# Designing an antibody Fv against a BolA family regulator

A surface that mixes helices and loops poses a twofold chemical problem. Its nonpolar side chains offer packing, while its charges and exposed backbone groups need polar partners to replace the water that a binder displaces. Here that surface belongs to a BolA family transcriptional regulator from Enterobacterales, and the binder is an antibody Fv. All structures and binding effects are computed rather than measured.

Target sequence: MKNSEIQKLLMTSLPLDKVYVDSDDNHHFKIVAIGEIFNKLNYVQKQQLIYQPLAKYISDQTIHAVSIKTYTPKEWSYNKKLM

Starting Fv: VH: QVQLQQSGPELVRPGVSVKISCKGSGYNITSYSMHWVKQSHAESLEWIGVINPRSGLTNYNQKFKDKATMTVDISSSTAYLELARLTSEDSAIYYCARMNPYLWTFDYWGQGTLVTVSS VL: DIVMTQTPKFLLVSAGDKVTITCKASQSIMYYLTWYQQKPGQSPKLLIYYFNNRYTGVPDRFTGSGYGTDFTFTISTVQAEDLAVYFCQQSFDATWTFGGGTKVEIK

Numbering is sequential along each chain. Binder residues are marked heavy or light, and each trial is compared with the parent sequence, the best design up to that point.

## Heavy W104F and light D93N

Heavy W104, in CDR-H3, packs against target S13, Q52 and P53, while light D93, in CDR-L3, rests on target K56. With phenylalanine and asparagine in their places, the prediction reads as a probable loss in affinity, and the parent stands.

Heavy F104 no longer reaches target S13, while light N93 still meets K56. Heavy N52 also loses its packing on target T12, and heavy P101 its backbone hydrogen bond to Q52. These differences do not reveal which change is responsible.

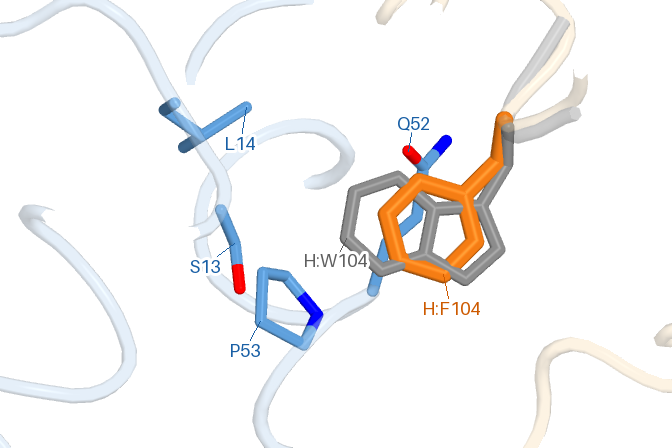
Heavy W104F near target S13, Q52 and P53, with the old side chain gray, the new one orange and target residues blue. Dashes in these pictures mark polar contacts in a single prediction; only those that persist from model to model count as bonds in the text.

## Heavy N52Y, T58I and Y102H with light D93Y

In CDR-H2, heavy N52 hydrogen-bonds to the backbone of target M11 and L14, and heavy T58 grazes K8 and T12. Heavy Y102 bonds to the backbone of target I37 and packs among I37, L41 and L49; light D93 meets K56. The takeaway for these four changes is that predicted binding deteriorates sharply.

The variant has no reliable pose and is discarded. Exchanging a small, backbone-binding amide for a ring is a plausible cause, though not an isolated one.

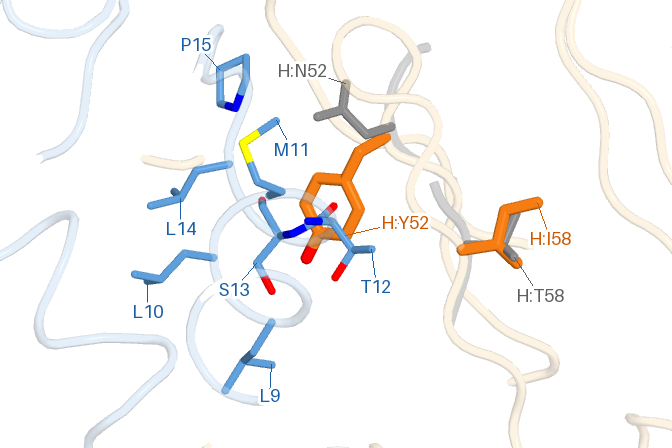
Heavy N52Y and T58I near target M11, T12 and L14, overlaid on the parent's pose.

## Heavy N52Y and N59S

Tyrosine again replaces heavy N52, the partner of the target backbone at M11 and L14, while serine replaces heavy N59, which only brushes target T12. The binder ends up with far worse predicted binding, so the parent stays.

Again no dependable pose emerges. The change shared with the previous trial is heavy N52Y, suggesting that a bulky ring cannot do the amide's job.

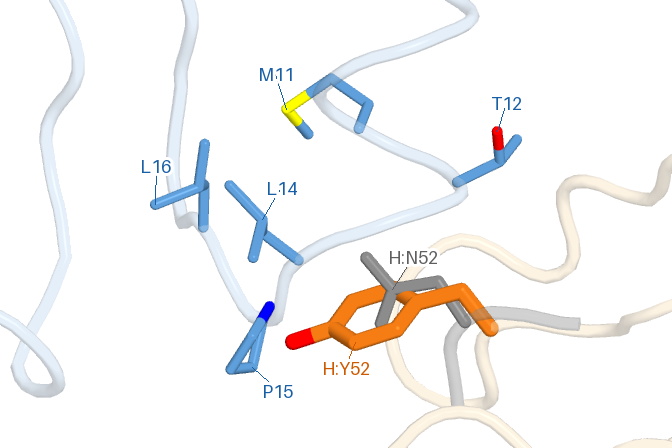
Heavy N52Y beside target M11, T12 and L14.

## Heavy R54K and L57E

Both positions lie in CDR-H2, where heavy R54 forms a salt bridge with target D17 and heavy L57 packs on target M11. With lysine and glutamate, the binder may well bind more avidly, as modelled, and both changes are carried forward.

Heavy K54 preserves the salt bridge and heavy E57 still packs on target M11, while heavy N52 loses its packing on T12. The contacts offer no clear explanation for the gain.

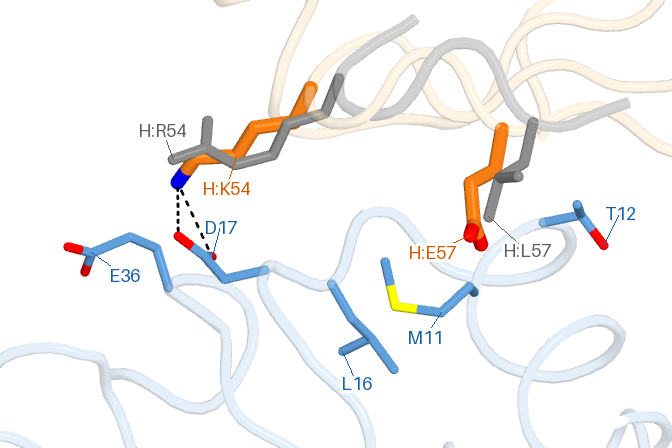
Heavy R54K and L57E near target M11 and D17.

## Heavy S33D and N52D

Heavy S33, in CDR-H1, lies lightly against target T12, S13 and P15, and heavy N52 now bonds to the backbone of M11, L14 and L16. For two aspartates here, the computed reading is a probable large loss in affinity, and neither is kept.

The complex cannot be placed with confidence. Aspartate is about the size of asparagine but normally cannot donate a side-chain hydrogen bond, so carboxylates near backbone carbonyls may be repelled.

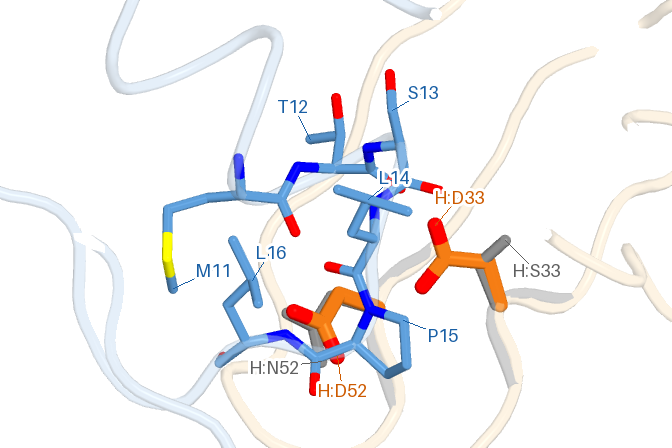
Heavy N52D and S33D near target M11 through L16, overlaid on the parent's pose.

## Heavy S33N and light M30Q

These changes put amides at two marginal contacts: heavy S33 by target T12, S13 and P15, and light M30, in CDR-L1, by target S59. The upshot is that predicted binding improves, and the variant becomes the parent sequence.

Heavy N33 hydrogen-bonds to the backbone of target M11, T12 and L14 and packs on P15, whereas light Q30 only skims A55 and S59. Heavy E57 gains a bond to target Q7, and the heavy T58 backbone one to K8, although heavy N52 gives up its bond to L14 and heavy P101 its bond to Q52. Asparagine's reach to the backbone is the likeliest benefit, but the light change may contribute.

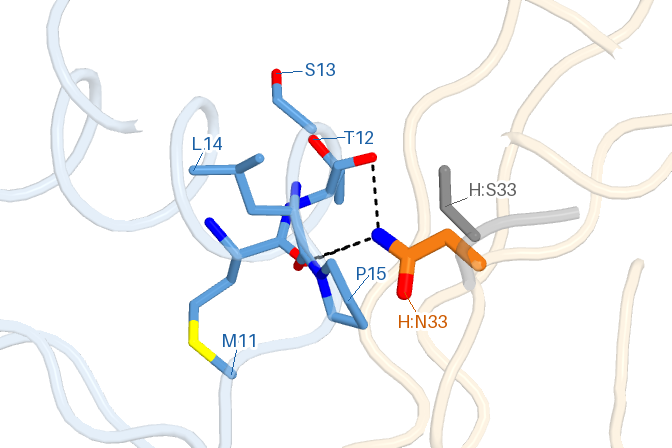
Heavy S33N beside target M11, T12, L14 and P15.

## Heavy T58Y and P101R

Heavy T58 bonds through its backbone to target K8, and heavy P101, in CDR-H3, packs on target P15 and I37. With tyrosine and arginine, the binder comes out far worse in predicted binding, leaving the parent in place.

Heavy R101 retains the proline's partners, but heavy Y58 loses the backbone bond. Bonds from heavy E57 to target Q7 and heavy Y102 to I37 also disappear, though others form elsewhere. Proline may help shape the loop, and a charge may sit poorly on this nonpolar patch.

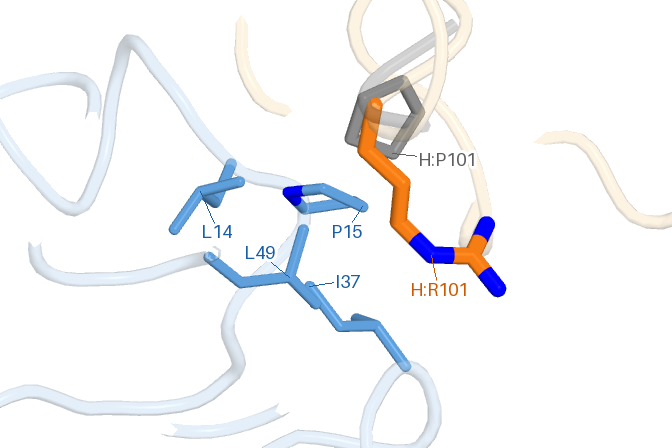
Heavy P101R near target P15 and I37.

## Heavy N33P and light F92S

Heavy N33 bonds to the target backbone at M11, T12 and L14, while light F92, in CDR-L3, covers target A55 and K56. With proline and serine, the binder is expected to bind far less avidly, and the pair is dropped.

Heavy P33 packs on target L14 and P15 but cannot donate hydrogen bonds, and light S92 scarcely reaches K56. The bonds to target Q7 and K8 vanish too, and a new one from light Q30 to the A55 backbone evidently does not compensate.

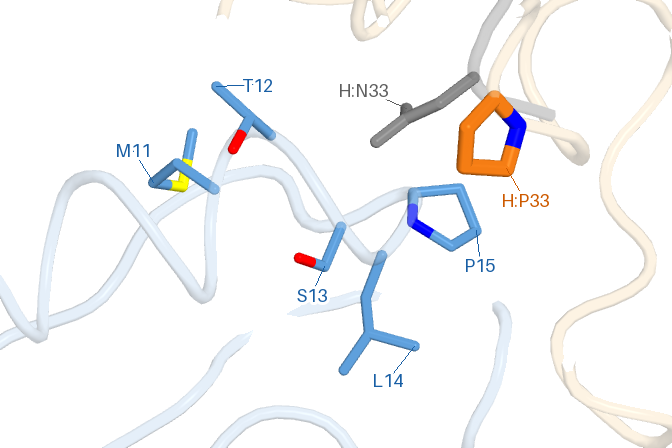
Heavy N33P beside target M11 through P15.

## Light F92Y and A94V

Light F92 packs on target A55 and K56, and light A94 sits at the fringe of target L9 and Y57. For these modest enlargements, the prediction suggests no real difference in affinity, so the parent is retained.

Light Y92 and V94 reproduce the earlier contacts. The ring probably supplies the useful packing, with little added by a hydroxyl.

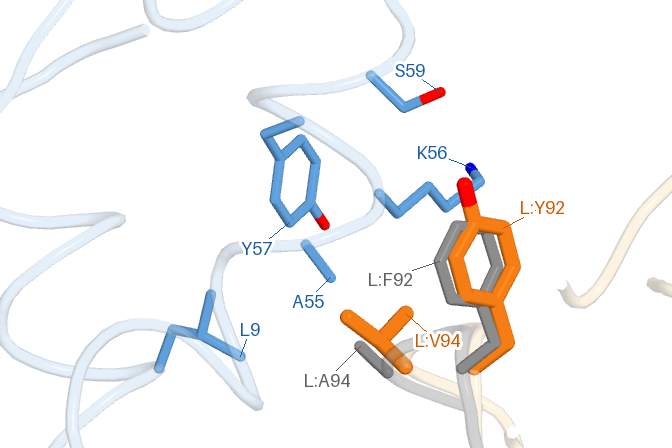
Light F92Y and A94V near target L9, A55, K56 and Y57.

## Heavy N33T with light Y32H, F92D and D93E

Heavy N33 binds the target backbone around T12. Light Y32 packs on target Q52 and A55, light F92 on A55 and K56, and light D93 on K56. Taken together, the four changes make predicted binding deteriorate greatly, and none is kept.

Heavy T33 merely packs on target L14, and light D92 hardly meets K56. Light H32 gains a hydrogen bond to target Q52 and light E93 a salt bridge with K56, but these appear not to offset the lost backbone bonds and aromatic packing.

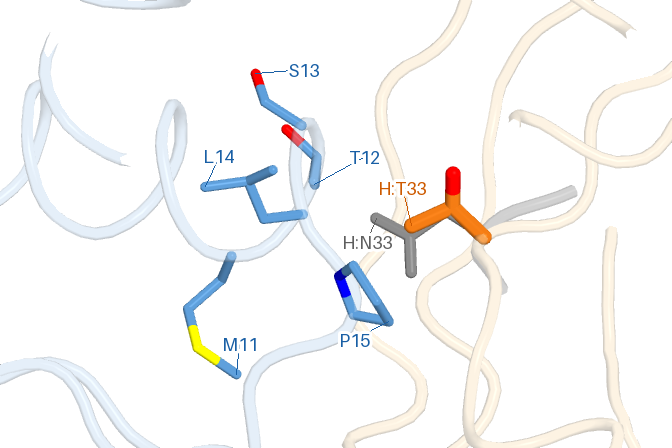
Heavy N33T beside target M11, T12 and L14.

## Heavy Y102F and W104R with light Y32F and D93G

Heavy Y102 bonds to the backbone of target I37 and packs on I37 and L41, while heavy W104 spans S13, L14, Q52 and P53. Light Y32 lies on target Q52 and A55, and light D93 on K56. The binder ends up binding better in the prediction, and all four changes pass into the parent sequence.

Heavy F102 loses the hydrogen bond but packs on target I37, L41 and L49, a nonpolar cluster suited to a plain ring. Heavy R104 packs only on target Q52, and light F32 keeps its partners. Light G93 makes little contact, yet the neighboring light A94 backbone now bonds to target Y57, perhaps because glycine frees the loop. No single change can be credited.

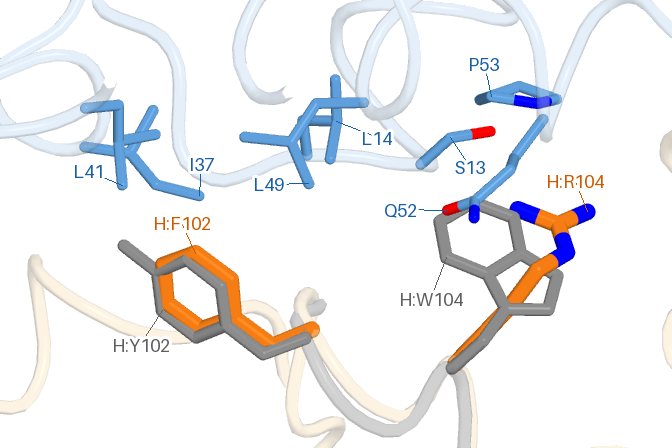
Heavy Y102F and W104R near target I37, L41, L49 and Q52.

## Heavy N52L and light Y50D

Heavy N52 bonds to the backbone of target M11 and L16, and light Y50, in CDR-L2, bonds to target Q52. With leucine and aspartate, the modelled binder may well bind far less avidly, so the parent holds.

No trustworthy pose is found. Leucine resembles asparagine in shape but lacks its polar groups, again pointing to the amide, although the light change may share the blame.

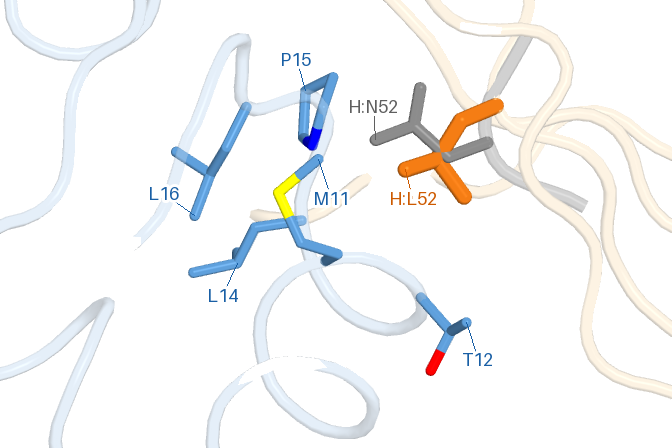
Heavy N52L beside target M11 and L16.

## Heavy T30D and light Y50N

Heavy T30, in CDR-H1, just grazes target P15, and light Y50 hydrogen-bonds to target Q52. The computed reading for aspartate and asparagine is probably no real difference in affinity, and the parent is unchanged.

Heavy D30 remains peripheral, light N50 makes no lasting contact, and heavy R104 picks up packing on target P53. The tyrosine's bond therefore seems dispensable in this setting.

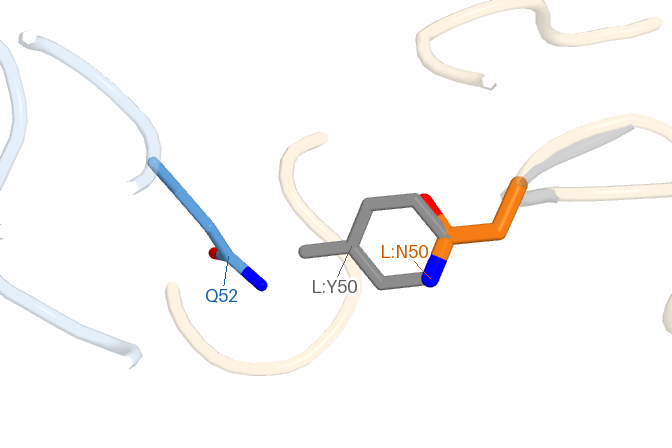
Light Y50N near target Q52.

## Heavy N52W and light G93N

Heavy N52 holds the target backbone at M11 and L16, while light G93 lies loosely by target P53, K56 and Y57. The takeaway for tryptophan and asparagine is a steep fall in predicted binding, and both are set aside.

The pose is again unresolved. An indole is probably too large to take the amide's place against the backbone, though the loss of glycine could also matter.

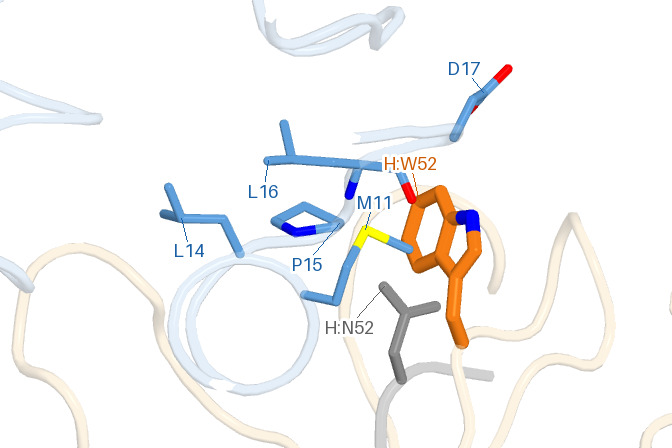
Heavy N52W beside target M11, L14 and L16.

## Heavy K54R and R104W

Heavy K54 forms a salt bridge with target D17, and heavy R104 packs on target Q52. With the starting residues restored at both positions, the binder ends up with worse predicted binding, and the parent stays.

Heavy R54 keeps the salt bridge, and heavy W104 packs on target S13, Q52 and P53. Contacts are gained elsewhere too, but the bond from light A94 to target Y57 is lost. That loss may matter; broader contact alone does not ensure a better design.

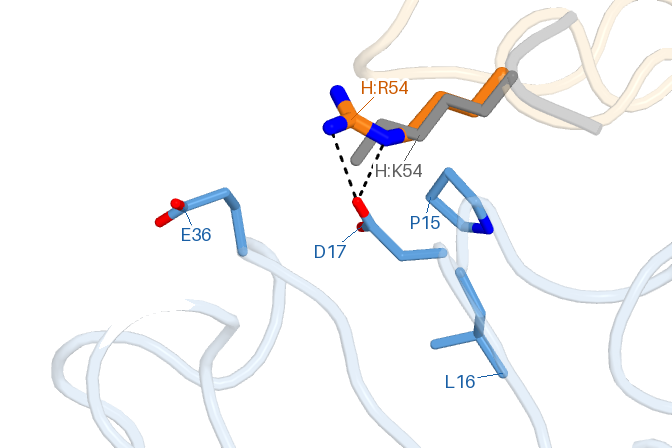
Heavy K54R near target D17.

## The resulting design

The best design carries heavy S33N, R54K, L57E, Y102F and W104R with light M30Q, Y32F and D93G. It is predicted to bind far better than the start, through a confidently modelled interface.

Final Fv: VH: QVQLQQSGPELVRPGVSVKISCKGSGYNITSYNMHWVKQSHAESLEWIGVINPKSGETNYNQKFKDKATMTVDISSSTAYLELARLTSEDSAIYYCARMNPFLRTFDYWGQGTLVTVSS VL: DIVMTQTPKFLLVSAGDKVTITCKASQSIQYFLTWYQQKPGQSPKLLIYYFNNRYTGVPDRFTGSGYGTDFTFTISTVQAEDLAVYFCQQSFGATWTFGGGTKVEIK

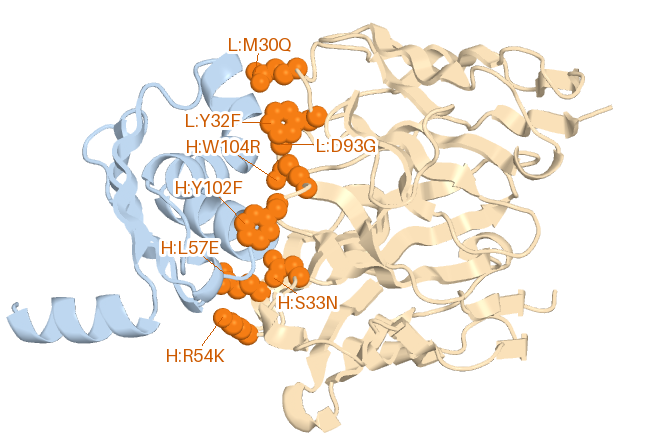
The final complex, with the target pale blue, the binder pale orange and side chains that differ from the start as orange spheres.

## What the target wants from a binder

Above all, the predictions favor asparagines at heavy 33 and 52, bonding to the target backbone between M11 and L16. Every variant that replaces either asparagine fares far worse, although each carries other changes too. Around them, the favored design has lysine at heavy 54 for target D17 and glutamate at heavy 57 for Q7 and M11, and it keeps heavy T58 beside K8.

Nonpolar packing carries much of the rest: heavy P101 on target P15 and I37, heavy F102 on I37, L41 and L49, and aromatic rings at light 32 and 92 over Q52, A55 and K56. Arginine at heavy 104 and glycine at light 93 belong to the best combination, though their separate contributions are unknown. Heavy 30 and light 50 and 94 appear more tolerant.

The predictions argue against bulky, nonpolar or acidic replacements at heavy 52, against giving up the amide at heavy 33 or the proline at heavy 101, and against small polar residues in place of the ring at light 92.